Scientist: The target is a helix-turn-helix domain protein from Posidoniimonas corsicana, and the binder is an antibody Fv.

Target sequence: MQQTTRVLDSCRLPVIHIDTLAEHLRVERRWIINHWLKYDGPAGPCPHWRDGQNTFFHVGDLDEWTHRRCLPENR

Starting Fv: VH: EVQLVESGGGLVQPGGSLRLSCAASGFTLNIYEMHWVRQAPGKGLEWVASIYAFINFPYYADSVKGRFTISADTSKNTAYLQMNSLRAEDTAVYYCARSDIGDEGSSDAFDYWGQGTLVTVSS VL: DIQMTQSPSSLSASVGDRVTITCRASQSIDDDLAWYQQKPGKAPKLLIYSASSLYSGVPSRFSGSRSGTDFTLTISSLQPEDFATYYCQQDDIFPYTFGQGTKVEIK

In silico complex, binder last:
């Protein structure tokens, strides 16, 4: 069973690359880095992992984190 | 021509409420980050709240969290700041501003600002 | 939270002078720093973004630079219309924070 804060499980699918995420959100990659990956509020940073210059997310972790991030106490 | 016009400021007693509006023209609000920044009389600038309307993602300063709500209505091209439980220290000129977070240009910097609307909280 | 320490709080200079204003971040913010100009009774205007990039339509006498967590706004030859208060702001992480401002008076 996978920990909810795991950022290094590259074997679990589905995954999304940061550039694909940026395209979907209509933001620059830097916006995701600064406001999701560097987020230092109560919800913690957005779970992710890196392979060289590439950054990846599990889609389930994104869904959970964005929900948690948007709770009133964490906004 | 990009324009932001704030409205809804006024005099209110402590504990009261006000709703500020930021009507945008010359661009489509839904793909920009919108911000509220306030400036108390004779003081510096303080960031209050931001929202990225496309994904409905708000952010708040600790000083207003739980009392203020930022929102956007893309059909009216307008951002809002609902201010509840107002305190004397909320007295300020409130500016709305935007940032272009999707492309080159000013990055997260606030490239256009409105003229501001005054909120006075006084008994 | 990232504290932005801006200095000096005010200065007085003559037309044609070179003016520098400094801003120090309490931690690394990469190049995620903006400079704004605000005239009395008006909203701020963006001058510099990403520490050193000149915003469109801003006169070339304005420039920005970074050394580590120290940032500098320079006005190479002060003009009468540069009478204003200047603010730095970090846009690296929330909460966004501003310096306290530097009032520039022209004699």
């Amino acid at each position: 069973m996978q920990q909810t804060t795991r950022v290094l499980d590259s074997c679990r699918l589905p995954v999304i690359h940061i550039d694909t995420l940026a395209e979907h959100l209509r933001v620059e990659r830097r916006w995701i880095i600064n406001h999701w990956l560097k987020y230092d509020g109560p919800a913690g940073p957005c779970p992710h992992w890196r392979d060289g210059q590439n950054t990846f997310f599990h889609v389930g972790d994104l869904d959970e984190w964005t929900h948690r991030r948007c709770l009133p106490e964490n906004r | 021509e990009v324009q932001l016009v704030e409205s809804g400021g006024g005099l209110v007693q402590p504990g009261g409420s006000l709703r500020l509006s930021c009507a945008a023209s010359g661009f489509t609000l839904n793909i920009y980050e919108m911000h509220w920044v306030r400036q108390a009389p004779g003081k510096g600038l303080e960031w209050v709240a931001s929202i990225y309307a496309f994904i409905n993602f708000p952010y708040y300063a600790d000083s207003v969290k739980g009392r203020f709500t930022i929102s956007a209505d893309t059909s009216k091209n307008t951002a809002y700041l609902q201010m509840n439980s107002l305190r004397a220290e909320d007295t300020a000129v409130y500016y709305c501003a935007r940032s272009d977070i999707g492309d080159e240009g000013s990055s997260d910097a606030f490239d256009y600002w409105g003229q501001g609307t005054l909120v006075t909280v006084s008994s | 939270d990232i504290q932005m320490t801006q200095s000096p709080s005010s200065l007085s200079a003559s037309v044609g002078d070179r003016v520098t204003i400094t801003c120090r971040a309490s931690q690394s913010i990469d190049d995620d720093l903006a400079w704004y100009q605000q005239k009395p009774g008006k909203a701020p205007k963006l001058l510099i973004y990403s520490a050193s990039s000149l915003y469109s339509g801003v006169p070339s006498r304005f420039s920005g630079s970074r050394s580590g967590t120290d940032f500098t706004l320079t006005i190479s030859s002060l003009q009468p219309e540069d009478f204003a208060t200047y603010y730095c702001q970090q846009d690296d992480i929330f909460p966004y924070t501003f310096g306290q401002g530097t009032k520039v008076e022209i004699k």

Where does the antibody sit?

Colleague: On a partly helical surface running from the target's His24 to Lys38, plus Arg69, Cys70 and Arg75. Antibody residues carry HC or LC for heavy or light chain, numbered sequentially along each; unlabelled residues are the target's. All structures, and all gains or losses in binding, are computed rather than measured. Each mutant is compared with the parent, the best design so far.

Scientist: What does HC Phe54→Asp do in CDR-H2?

Colleague: It is predicted to be strongly deleterious. The phenyl ring rests against Leu25 and Arg26, and the mutant has no reliable placement on the target. A short carboxylate probably cannot replace that nonpolar cover, even near an arginine.

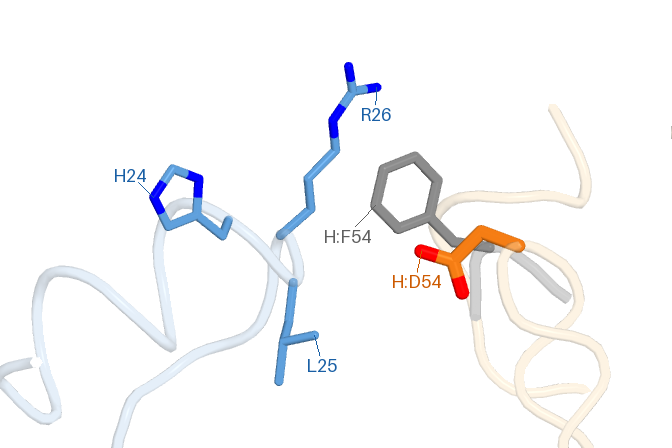
HC Phe54→Asp overlaid on the parent's pose near His24, Leu25 and Arg26, with the old side chain gray, the new one orange and target residues blue. Throughout, dashed lines are the polar contacts of just the one model drawn; the text counts only contacts that most of the models share.

Scientist: And HC Tyr52→Met with HC Asp108→Ser?

Colleague: The prediction is strongly deleterious. In the parent, HC Tyr52 hydrogen-bonds to the backbone of Leu25 and Arg26 and lies against Val27 and Trp31, while HC Asp108, in CDR-H3, hydrogen-bonds to His35. The mutant's position is too uncertain to read contacts from, and the two effects cannot be separated.

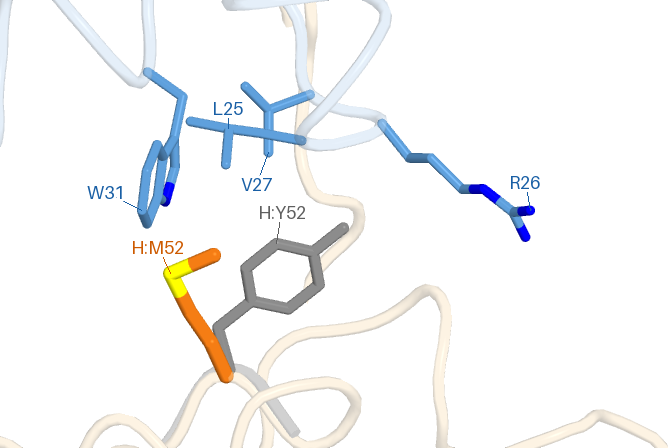
HC Tyr52→Met overlaid on the parent's pose, with Leu25, Arg26, Val27 and Trp31.

Scientist: What about HC Ile101→Val, HC Gly102→Arg and HC Asp103→Val in CDR-H3?

Colleague: Together they are predicted to be beneficial, and this mutant becomes the parent. HC Val101 keeps the packing on Val27 and Trp31 and the backbone hydrogen bond with Glu28. HC Arg102 lies along Arg26, which glycine only grazed. HC 103 still hardly reaches Glu28, but no longer puts a like charge nearby. Either added packing or reduced repulsion could contribute.

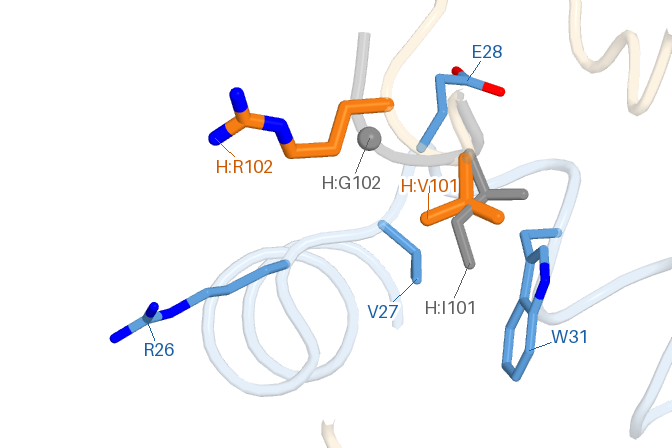
HC Ile101→Val and HC Gly102→Arg with Arg26, Val27, Glu28 and Trp31.

Scientist: How does LC Ile93→Thr in CDR-L3 fare?

Colleague: It comes out neutral in the predictions, so the parent stays. Isoleucine leans on Lys38 and the smaller threonine only brushes it, suggesting that this packing contributes little.

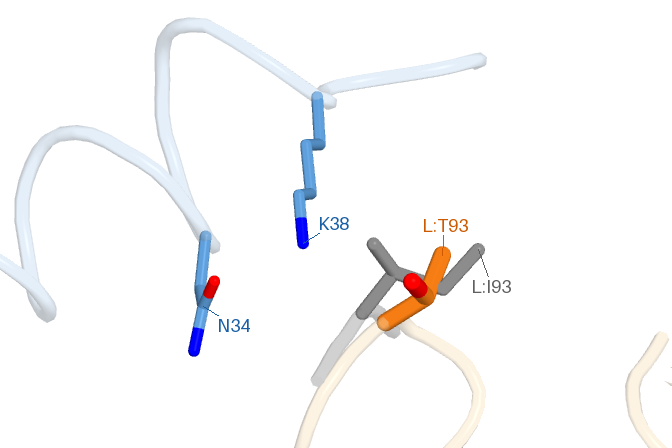
LC Ile93→Thr with Asn34 and Lys38.

Scientist: And HC Phe54→Tyr with HC Gly105→Lys?

Colleague: That pair is predicted to be deleterious. Tyrosine still covers Leu25 and Arg26, while lysine finds no lasting partner where glycine skimmed Glu28. Packing on His35 passes from HC Tyr59 to LC Tyr96. These contacts do not explain the loss.

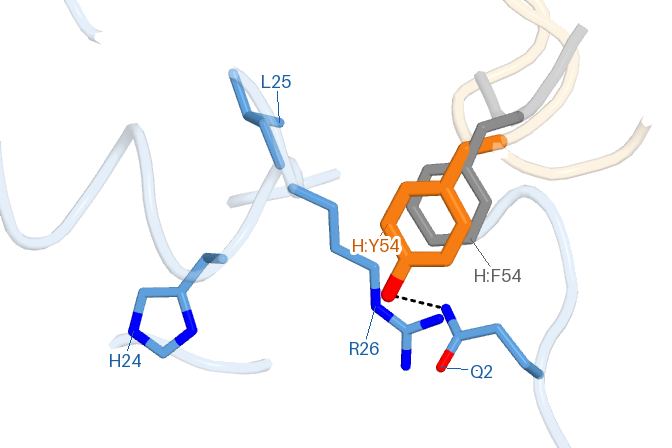
HC Phe54→Tyr with Gln2, His24, Leu25 and Arg26.

Scientist: What happens with HC Pro58→Ile in CDR-H2?

Colleague: It is predicted to be strongly beneficial and is carried forward. The backbone hydrogen bond to Arg69 remains, and isoleucine adds packing on Arg75, whose long side chain offers a nonpolar stretch. Packing on His35 again shifts from HC Tyr59 to LC Tyr96. The new contact plausibly helps, as might freeing the backbone from proline's ring.

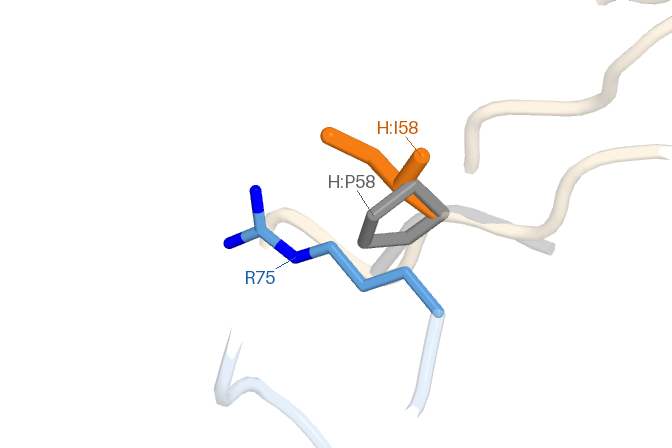
HC Pro58→Ile with Arg75.

Scientist: What about HC Tyr52→Phe?

Colleague: The predicted effect is deleterious. The ring still meets Val27 and Trp31, but without the hydroxyl, the hydrogen bonds to the Leu25 and Arg26 backbone disappear. HC Tyr59 also leaves Arg69. The hydroxyl appears to anchor this region.

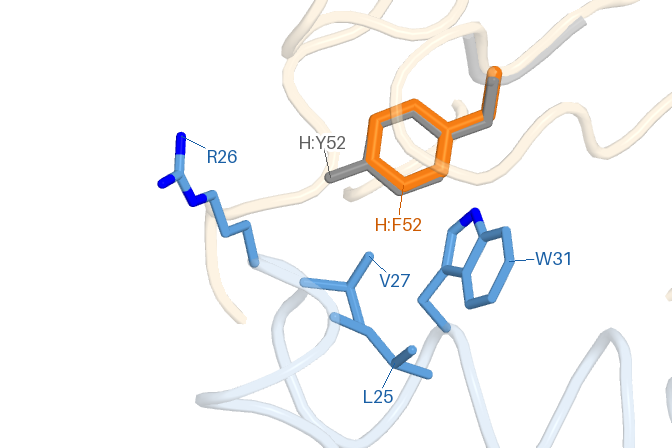
HC Tyr52→Phe with Leu25, Arg26, Val27 and Trp31.

Scientist: And HC Phe57→Asp with HC Asp108→Ser?

Colleague: These are predicted to be neutral overall and are not kept. HC Phe57 sits against Trp36, Trp65, Thr66, Arg69 and Cys70; aspartate instead touches Trp31, hydrogen-bonds to Trp36 and forms a salt bridge with Arg69. HC Ser108 loses the His35 bond, but HC Glu33 picks up bonds to His35 and Trp31. Several contacts with Arg75 vanish, so gains and losses may cancel.

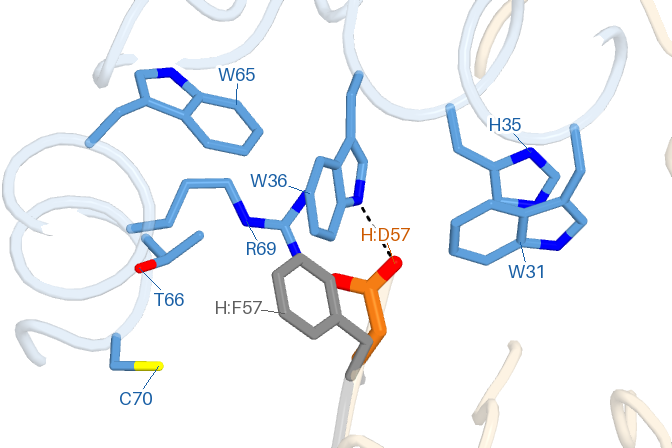
HC Phe57→Asp with Trp31, His35, Trp36, Trp65, Thr66, Arg69 and Cys70.

Scientist: How about HC Arg102→Ile with HC Asp108→Arg?

Colleague: The combination is predicted to be deleterious. Isoleucine still packs on Arg26, and HC 108 trades its His35 hydrogen bond for a salt bridge with Glu28. HC Glu33 gains a bond to Trp31, and the HC Gly105 backbone one to Glu28. The contacts give no clear cause, and extra polar links evidently guarantee no gain.

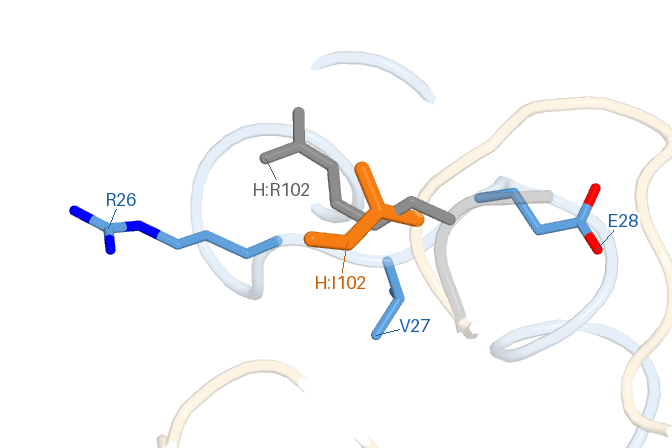
HC Arg102→Ile with Arg26, Val27 and Glu28.

Scientist: What does HC Tyr52→Ile do?

Colleague: It is predicted to be strongly deleterious. Only packing on Trp31 survives, while the backbone bonds and the Val27 contact go. Since phenylalanine costs less, both the ring's reach and its hydroxyl seem to matter.

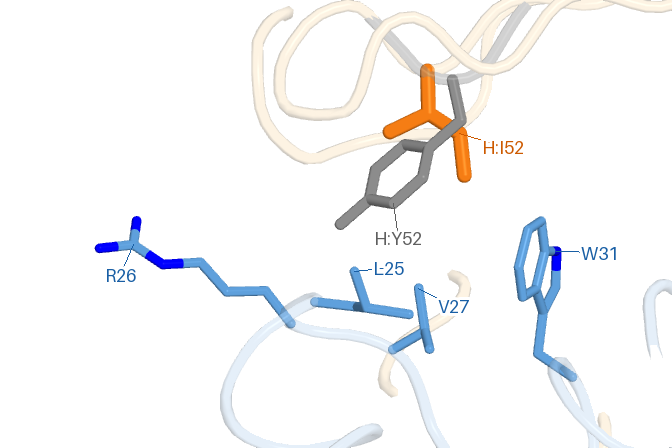
HC Tyr52→Ile with Leu25, Arg26, Val27 and Trp31.

Scientist: And HC Asp108→Gly with LC Phe94→Ile?

Colleague: A beneficial effect is predicted, and both enter the parent. Glycine gives up the His35 bond, while LC Ile94 packs on His35 as phenylalanine did. HC Tyr59 moves from Arg69 to pack on and hydrogen-bond with His35, and HC Glu33 bonds to Trp31. The bond from HC Ile58 to Arg69 and the salt bridge from LC Asp30 to Arg30 are lost. Smaller side chains may let neighbours settle around His35, but neither mutation can be credited alone.

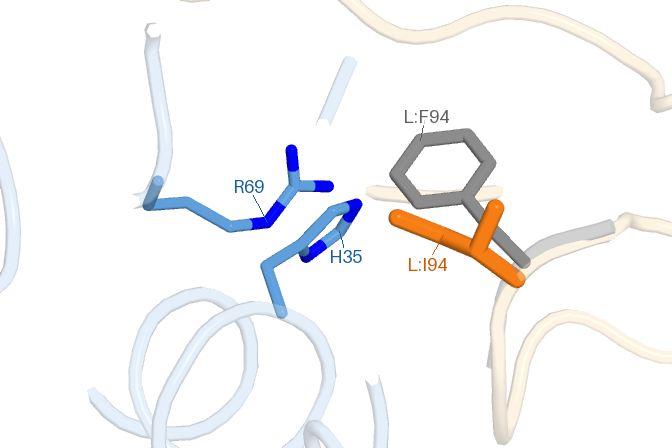
LC Phe94→Ile with His35 and Arg69.

Scientist: What about HC Ile58→Gln, HC Tyr59→Asn and LC Asp32→Gln?

Colleague: That mutant is predicted to be deleterious. HC Gln58 replaces packing on Arg75 with hydrogen bonds to Arg75 and Arg69, and HC Asn59 leaves His35 for Arg69. LC Gln32, in CDR-L1, keeps the Asn34 bond but cannot form a salt bridge with Arg30. CDR-H3 bonds to Arg30 also go, as does LC Asp30's bridge to Lys38. Lost packing and lost charge pairing are both plausible causes.

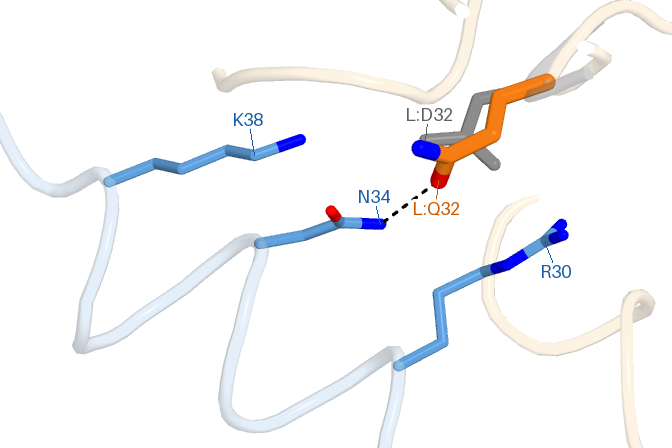
LC Asp32→Gln with Arg30, Asn34 and Lys38.

Scientist: And HC Val103→Asp, LC Asp32→Glu and LC Tyr96→Trp?

Colleague: They are neutral by prediction, leaving the parent in place. HC 103 remains marginal to Glu28. Glutamate preserves the Arg30 and Asn34 contacts and reaches Lys38 as well. Tryptophan packs on His35 where tyrosine hydrogen-bonded, and HC Glu33 supplies a bond there. Either acid seems workable at LC 32, though opposing effects could be hidden.

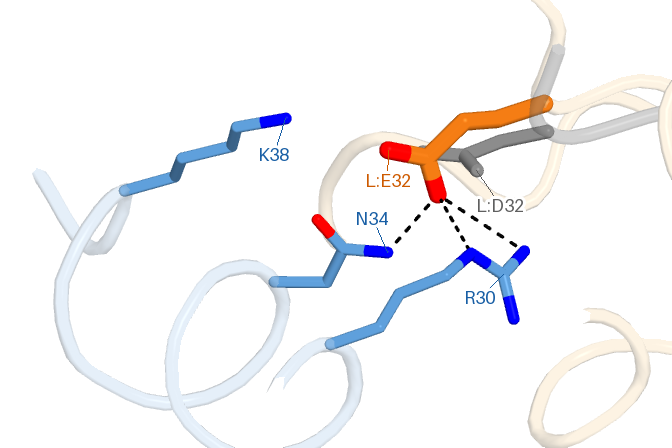
LC Asp32→Glu with Arg30, Asn34 and Lys38.

Scientist: How does LC Ile93→His fare?

Colleague: It is predicted to be neutral and is not adopted. Isoleucine now only grazes Asn34 and Lys38, whereas histidine packs on Lys38. As with threonine, contact here seems to matter little.

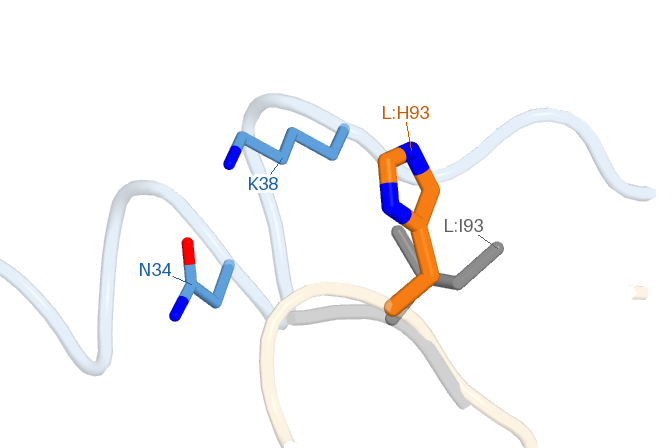
LC Ile93→His with Asn34 and Lys38.

Scientist: What about HC Ile58→Pro?

Colleague: The reversion is predicted to be deleterious. Packing on Arg75 dwindles to a glancing touch, and HC Phe57 loses contact with His35. This supports a role for isoleucine, through its own packing or the loop's shape.

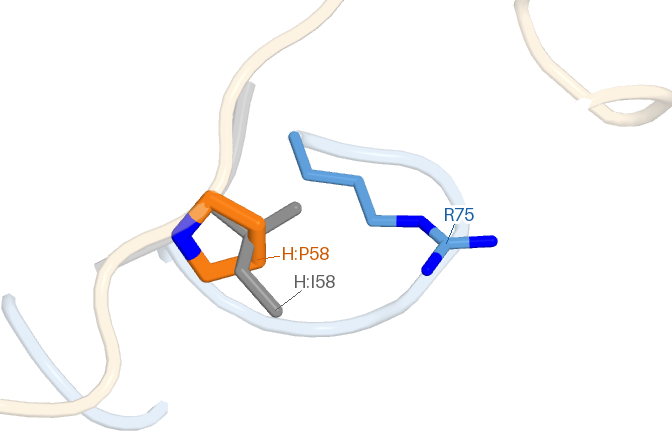
HC Ile58→Pro with Arg75.

Scientist: And HC Tyr59→Thr?

Colleague: The prediction is neutral, so tyrosine stays. Its packing and hydrogen bond with His35 give way to a threonine bond with Arg69, and the HC Ile58 backbone regains its Arg69 bond. The two arrangements appear interchangeable.

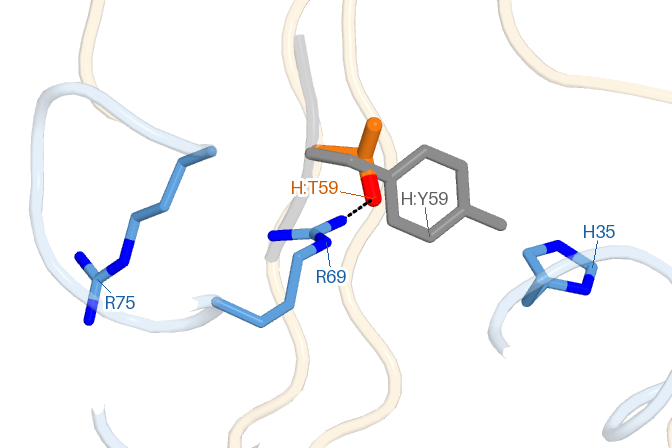
HC Tyr59→Thr with His35, Arg69 and Arg75.

Scientist: Which design is best overall?

Colleague: The one carrying HC Pro58→Ile, HC Ile101→Val, HC Gly102→Arg, HC Asp103→Val, HC Asp108→Gly and LC Phe94→Ile. It is predicted to bind far better than the start, with a confidently modelled interface.

Final Fv: VH: EVQLVESGGGLVQPGGSLRLSCAASGFTLNIYEMHWVRQAPGKGLEWVASIYAFINFIYYADSVKGRFTISADTSKNTAYLQMNSLRAEDTAVYYCARSDVRVEGSSGAFDYWGQGTLVTVSS VL: DIQMTQSPSSLSASVGDRVTITCRASQSIDDDLAWYQQKPGKAPKLLIYSASSLYSGVPSRFSGSRSGTDFTLTISSLQPEDFATYYCQQDDIIPYTFGQGTKVEIK

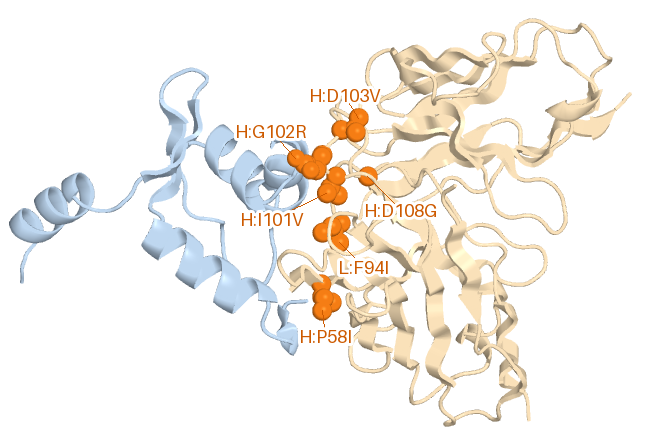
The final complex, with the target pale blue, the binder pale orange and side chains that differ from the start as orange spheres.

Scientist: What does this target want from a binder?

Colleague: The predictions favor tyrosine at HC 52, bonding to the backbone of Leu25 and Arg26, phenylalanine at HC 54 covering those residues, and isoleucine at HC 58 against Arg75. In CDR-H3, the favored design sets HC Val101 on Val27 and Trp31 and HC Arg102 on Arg26, with HC 105 to 107 hydrogen-bonding to Glu28. Acids at LC 30, 32, 91 and 92 complement Arg30 and Lys38, while LC Ile94 and LC Tyr96 meet His35, though none of these is tested alone. LC 93 and HC 59 look tolerant, and HC 57 can go from aromatic to acidic in at least one combination.

The predictions argue against replacing HC Tyr52, putting aspartate at HC 54 or restoring proline at HC 58. Less certainly, they disfavor removing the charge at LC 32 or placing long basic side chains at HC 105 or HC 108.